# Side-chain swaps in a minibinder against a YkgJ family cysteine cluster protein

Target, a YkgJ family cysteine cluster protein from Aminobacteriaceae: MTPAHEALPWWSEGLRFGCFGCGRCCRWGPGAVFFSEEEGRAVVEFLGIDPSDFKRRFVTMRWGSPSFAERSNGHCVFYDAGSARCLIYAVRPEQCRSFPFWPELLQSRAAWDAEARRCPGMNEGPLRSAAEIEEWTRSARNWLAAREGGR

Starting minibinder: MRRFYLTRLYKRIDGVLQFMPGANPEEYDFERALSEAIDVERFPEYRAYAIQFKRDGNEYVAVYYEEQ

Backbone model:
Amino acid sequence: MTPAHEALPWWSEGLRFGCFGCGRCCRWGPGAVFFSEEEGRAVVEFLGIDPSDFKRRFVTMRWGSPSFAERSNGHCVFYDAGSARCLIYAVRPEQCRSFPFWPELLQSRAAWDAEARRCPGMNEGPLRSAAEIEEWTRSARNWLAAREGGR
Amino acid sequence: MRRFYLTRLYKRIDGVLQFMPGANPEEYDFERALSEAIDVERFPEYRAYAIQFKRDGNEYVAVYYEEQ
């Protein structure tokens, strides 16, 4: 039996990406960065603060769910414009960690290019091999499976 | 003809929205989500939409960019 020919993904030769620290994804329209309980605990530990202070200072409700708060200019509360850095980069949630290699953005060149108009690091910087991209998308899927397995 | 690209999906699990990478774009296309919407928020600066919708007893939020 001849296996069905698998088309290589449109990104089979890799994609360029390097984070510029510009904060645009941190101020993306909804400003919504959702996090699991485990991710929230990691942020609390990283910052060395009391969990109630975390909720009071850094969490807001978006679409009825806890998300990172936004400053009045729409930036994520953890984006520091002065340093052009995310203050919690090392422990940032999977949503932020896997960006821009979300399977949805990789669905087509057009989808990728639509996001690239908003993220100056896309199509710039180091070439990320197809193998690296697959690893990041697999990591995101493994993260999701772990959450669905936990009741 | 306008096209919309799903960028991310969230599912409400135990009251909390969870990032759900790997959603099938055809299953969560813009028009279907809109037909099931309980709320639609526009982000004109980004030509983007967030659609909250219910399907099969679950609540979702999907974010789309409109093709320029």

All structures and outcomes below are computational predictions, unverified by experiment.

## Trial 1: Y5F, R8L, L17S, G22K

In the starting binder, the initial incumbent, Y5 rests on target A110 and A111, and R8 on W102. Binder L17 contacts target F34, W63 and S65, while the backbones of L17 and loop residue G22 hydrogen-bond to S65 and E104, respectively.

The variant's predicted engagement with the target fades sharply, and no reliable pose emerges. Serine may be too small and polar for the aromatic patch beside L17, though any of the swaps could be responsible.

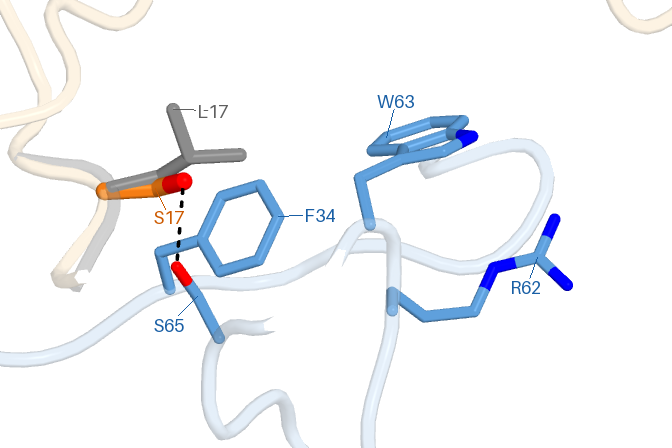
L17S beside target F34, R62, W63 and S65, with the old side chain gray, the new one orange and target residues blue. Throughout, dashed lines are the polar contacts of just the one model drawn; the text follows the consensus of the predictions, so the two can differ.

## Trial 2: L6M, A50L, V61W

Binder L6 lies against target E104 and hydrogen-bonds to Q107 through its backbone. A50 and V61, on strands 4 and 5, both touch target W63.

Against the incumbent, predicted binding is far weaker, with no dependable placement. Enlarging both neighbors of W63 may crowd its ring.

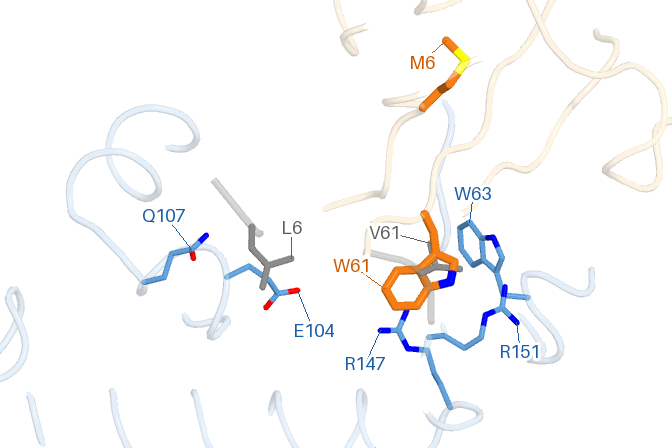
V61W and L6M with target W63, E104 and Q107.

## Trial 3: R8G, Y10Q, V61E, Y65H

Binder R8 and V61 contact target W102 and W63, respectively. Y10 lies against target F34 and Q95, hydrogen-bonding to the latter, and Y65 covers target A114, E115 and R118, hydrogen-bonding to E115.

These swaps make modelled binding much weaker and leave the pose uncertain. They remove considerable packing surface and introduce a charge where valine met tryptophan, and either could be costly.

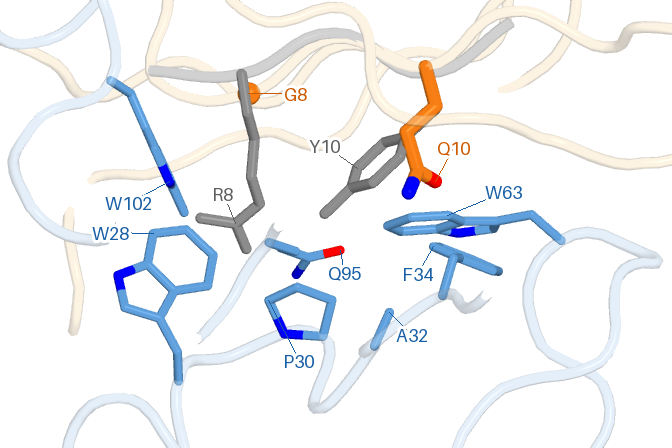
Y10Q and R8G, overlaid on the incumbent's pose, with target F34, Q95 and W102.

## Trial 4: Y5F, A23V, Y65K

Binder Y5 sits on target A110 and A111, and the backbone of loop residue A23 hydrogen-bonds to target E104. Y65 spans target A114, E115 and R118.

Grafting these swaps onto the incumbent loosens its predicted grip. F5 has no stable contact, and V23 touches E104 without the hydrogen bond. K65 leaves E115 for target W28 and the G29 backbone, near the like charge of R118. Binder V63 gains target W63, but L6, T7 and Y10 lose packing, suggesting that strand 1 sits less well.

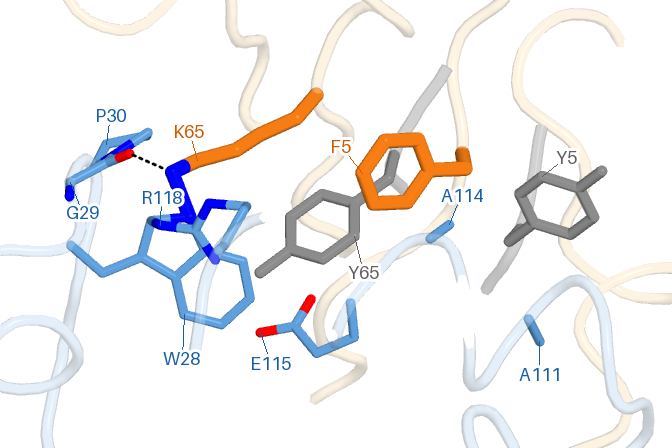
Y65K and Y5F with target W28, G29, A111, E115 and R118.

## Trial 5: T7M, R12Y, V63I

Binder T7 touches target L105, R12 hydrogen-bonds to the backbone of target W63 and G64, and V63 only grazes W63.

The modelled complex holds about as tightly as the incumbent's, and the swaps are not kept. M7 retains L105, Y12 bonds only to W63, and I63 packs against target P30 and W63. Added packing may offset the lost hydrogen bond.

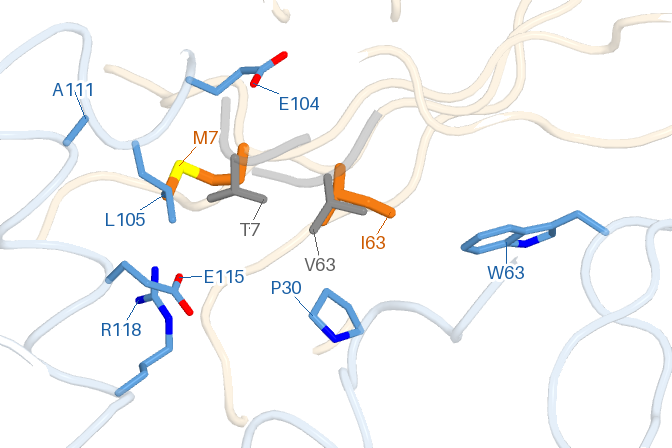
T7M and V63I with target P30, W63 and L105.

## Trial 6: R8A, V16R, Y65N

Binder R8 leans on target W102, V16 in strand 2 on P66, and Y65 on A114, E115 and R118.

With these swaps, predicted affinity falls steeply and no convincing pose remains. Alanine cannot match arginine's reach along a tryptophan ring, which may be part of the cost.

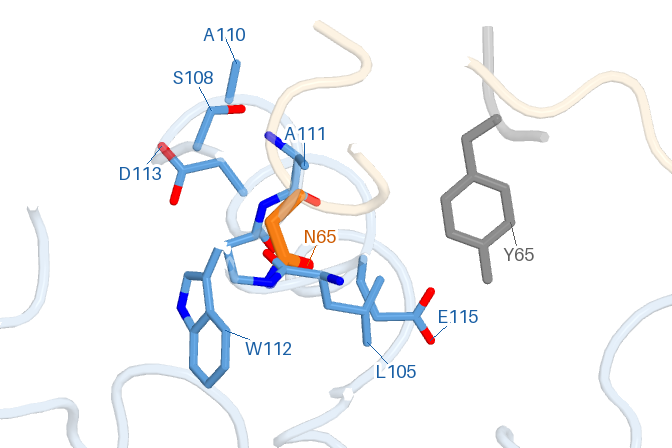
Y65N, overlaid on the incumbent's pose, with target A110, A111 and E115.

## Trial 7: R12K, D14L, V61A

Binder R12 bonds to the backbone of target W63 and G64, and V61 contacts the same tryptophan. Loop residue D14 has no consistent partner.

Engagement with the target likely fades greatly, and the binder cannot be placed with confidence. Lysine lacks arginine's broad hydrogen-bonding head and alanine offers less surface than valine, so the hold around W63 may suffer from both.

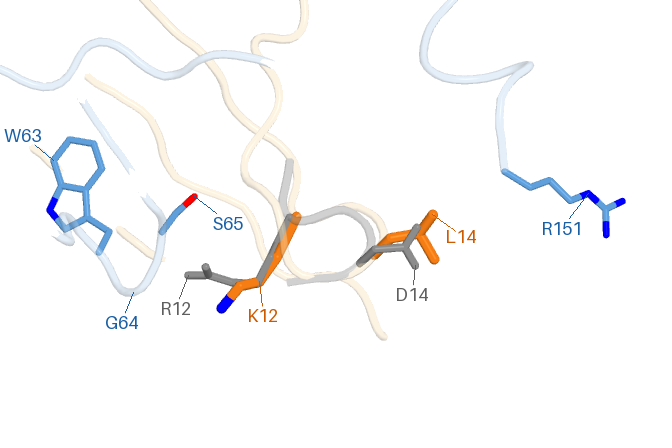
R12K and D14L, overlaid on the incumbent's pose, with target W63, G64 and S65.

## Trial 8: L6K, T7I, Y10Q, F19I

Binder L6 contacts target E104 and Q107, T7 contacts L105, and Y10 contacts F34 and Q95. F19, in strand 2, nestles among target E94, Q95, W102 and W143.

Relative to the incumbent, computed binding is far weaker, without a settled pose. Removing both rings around Q95 plausibly leaves this aromatic region poorly filled.

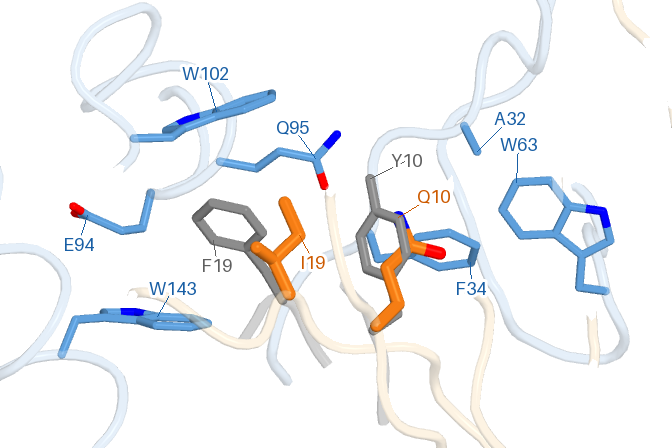
F19I and Y10Q, overlaid on the incumbent's pose, with target F34, Q95, W102 and W143.

## Trial 9: Y5F, D14N, A23V

Binder Y5 packs against target A110 and A111, D14 has no steady contact, and the A23 backbone bonds to target E104.

These swaps make predicted binding stronger, and the variant becomes the incumbent. F5 keeps both alanines, V23 keeps its hydrogen bond and adds target L144, and N14 remains unengaged. Binder F19 gains a backbone hydrogen bond to target W143 and M20 reaches R147, although R8 nears the like charge of R118.

Extra packing along this target helix may explain the gain. Y5F and A23V also appear in trial 4, so their value seems to depend on the accompanying swaps.

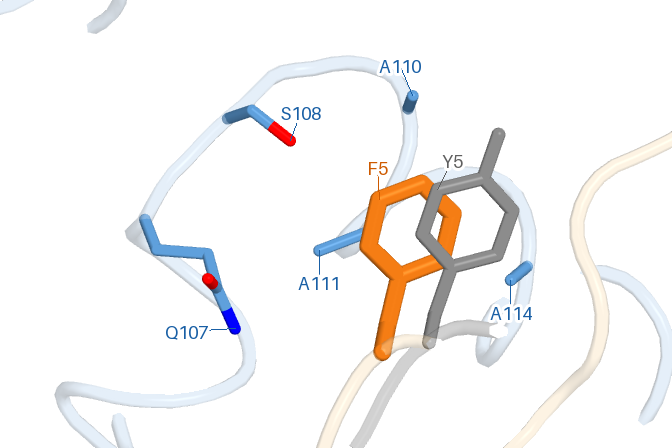
Y5F with target Q107, A110, A111 and A114.

## Trial 10: T7S, Q18L, Y46K

Binder T7 touches target L105, Q18 brushes S36 and R147, and loop residue Y46 rests on P30 and R118.

Adding these swaps to the incumbent greatly loosens its modelled grip. L18 packs against target F35, S36, W143 and R147, and binder K11 and I13 reach target E148. However, S7 has no stable partner, K46 contacts only G29, F5 loses both alanines, and R8 loses a salt bridge to target E115. Repulsion between K46 and R118 may help shift the binder.

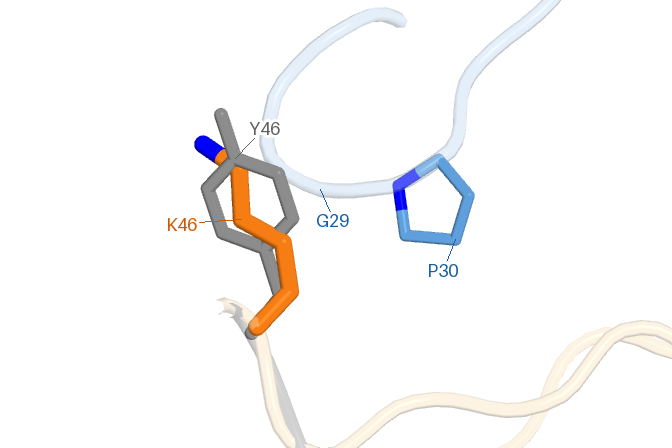
Y46K with target G29 and P30, the incumbent overlaid on the variant's pose.

## Trial 11: F5L, G15Y, F43I

Binder F5 covers target A110 and A111, loop residue G15 skims G64 and S65, and F43 in strand 3 lies on G29 and P30.

The complex is predicted to hold far less tightly than the incumbent's, and its pose is unresolved. Flat rings may suit these small target residues better than branched chains, and losing glycine could strain the turn between strands 1 and 2.

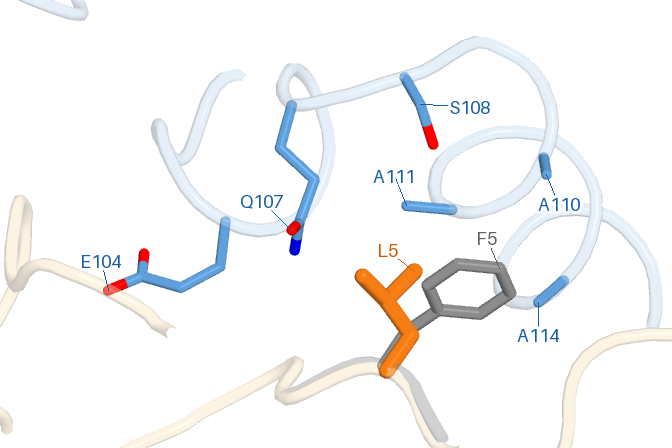
F5L, overlaid on the incumbent's pose, with target Q107, A110, A111 and A114.

## Trial 12: R8V, Y10S, F43Y

Binder R8 contacts target W102 and pairs with E115, near R118. Y10 meets target F34, W63 and Q95, and F43 meets G29 and P30.

With the binder so modified, computed affinity drops sharply and no trustworthy pose results. Shortening both R8 and Y10 probably leaves a gap beside the target's aromatic residues.

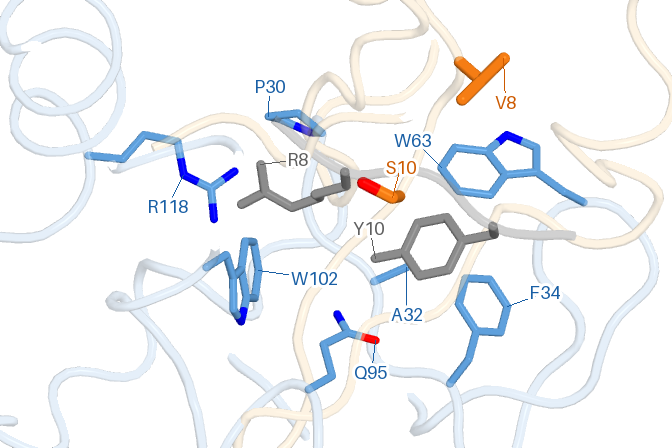
Y10S and R8V, overlaid on the incumbent's pose, with target F34, W63, Q95 and W102.

## Trial 13: F19Y, F43Y, V63Y

Binder F19 packs against target Q95 and W102, with a backbone hydrogen bond to W143. F43 covers target G29 and P30, while V63 lightly touches P30 and W63.

The variant's engagement likely fades. Y19 contacts E94 and Q95 but loses both tryptophans, Y43 keeps only P30, and Y63 makes glancing contacts. Binder D39 and E41 gain contacts with target W63, but Y10 loses it and R8 loses E115. The added hydroxyls may fit poorly where plain rings sat.

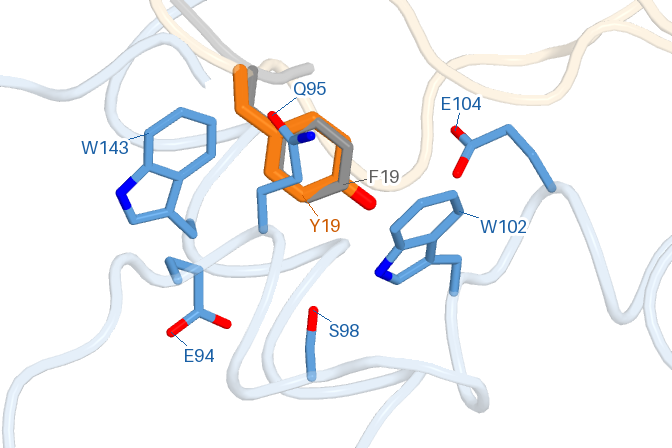
F19Y with target E94, Q95, W102 and W143.

## Trial 14: F5Y, V16K, V23A, E26A

Binder F5 contacts target A110 and A111, V16 grazes F35, S65 and P66, and V23 engages E104 and L144. Loop residue E26 has no steady partner.

Compared with the incumbent, predicted binding is much weaker, with no credible placement. The two reversions seem an insufficient explanation, since the starting design has a pose with Y5 and A23. A positive charge at position 16, also present in trial 6, may contribute.

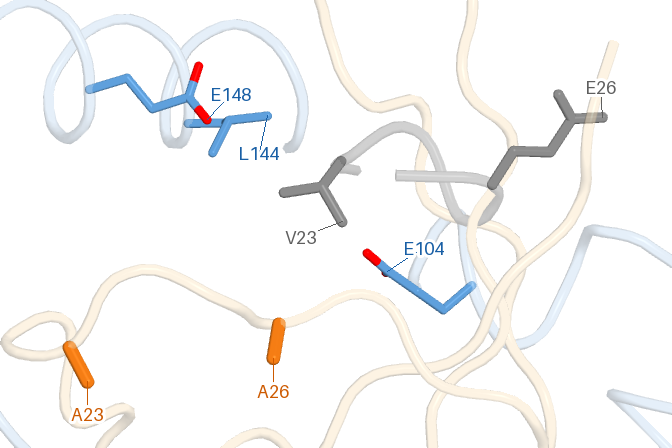
V23A and E26A, overlaid on the incumbent's pose, with target E104, L144 and E148.

## Trial 15: T7S, V16M, Y46E, Y65K

Binder T7 touches target L105, and V16 skims F35, S65 and P66. Y46 lies on target P30 and R118, while Y65 contacts P30, A114 and E115 and hydrogen-bonds to E115 and R118.

These swaps make modelled binding stronger, and this variant becomes the incumbent. M16 packs along target F35, S36, E37 and P66, while S7 makes only light contacts. E46 keeps its packing and forms a salt bridge with R118, and K65 pairs with E115, replacing R8. Binder F5 trades target A110 for Q107 and A114, and I13 gains R147.

K65 lies near R118, as in trial 4, but E46 may now offset the repulsion. Matched charges and methionine's reach are plausible contributors, though neither is tested alone.

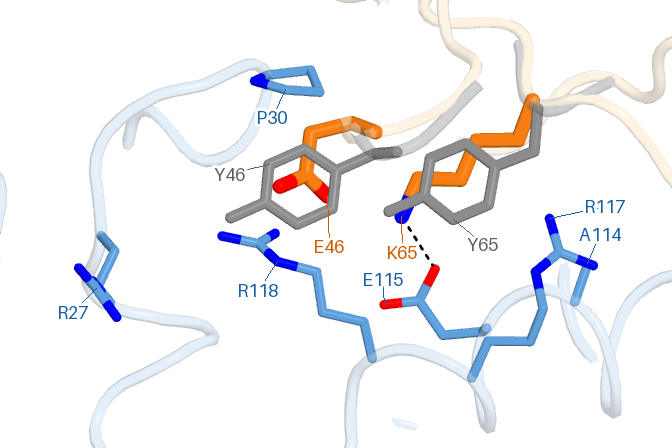
Y46E and Y65K with target P30, E115 and R118.

## Trial 16: F5Y, Y10W, L17V

Binder F5 contacts target L105, Q107, A111 and A114. Y10 packs against target F34 and Q95, hydrogen-bonding to Q95, and L17 meets F34, W63 and S65.

Placing these swaps on the incumbent greatly loosens its predicted grip and leaves the pose in doubt. A bulkier ring at 10 and a shorter chain at 17 may spoil their shared fit around F34.

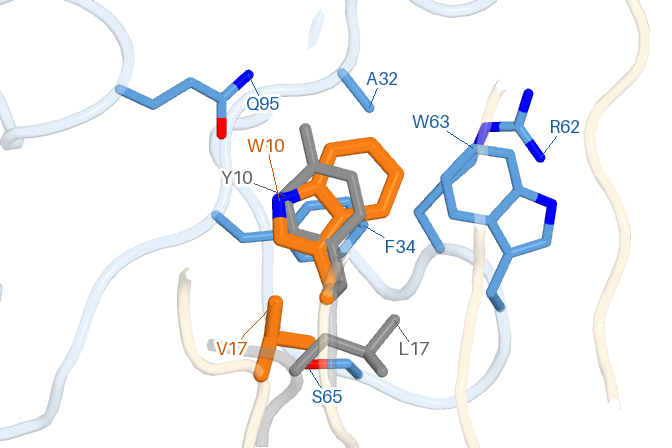
Y10W and L17V, overlaid on the incumbent's pose, with target F34, W63, S65 and Q95.

## Final design and target preferences

The best design comes from trial 15 and carries Y5F, T7S, D14N, V16M, A23V, Y46E and Y65K. It is predicted to bind far better than the start, with a confidently modelled interface.

Final sequence: MRRFFLSRLYKRINGMLQFMPGVNPEEYDFERALSEAIDVERFPEERAYAIQFKRDGNEYVAVYKEEQ

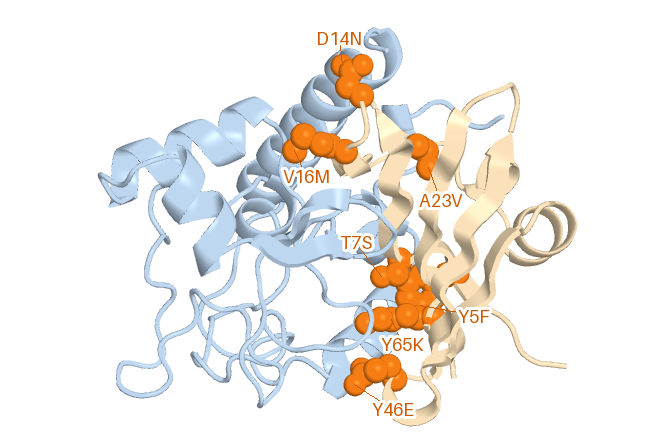
The final complex, with the target pale blue, the binder pale orange and side chains that differ from the start as orange spheres.

Because every trial combines swaps, preferences at single positions are inferences. The predictions favor retaining binder R8, Y10, L17 and F19 against the aromatic region formed by target F34, W63, W102 and W143, with Y10 bonding to Q95. They also favor small nonpolar A50 and V61 at target W63, F43 over G29 and P30, and the backbone hydrogen bonds of L6, L17, G22 and V23.

Around this core, the favored combination places nonpolar F5 near target A111, M16 near P66 and V23 against L144, with acidic E46 facing R118 and basic K65 facing E115. Position 7 appears comparatively tolerant. The predictions argue against shortening R8 or L17, replacing Y10, resizing or charging V61, adding hydroxyls to F19 and F43, and placing positive charges at 16 or 46.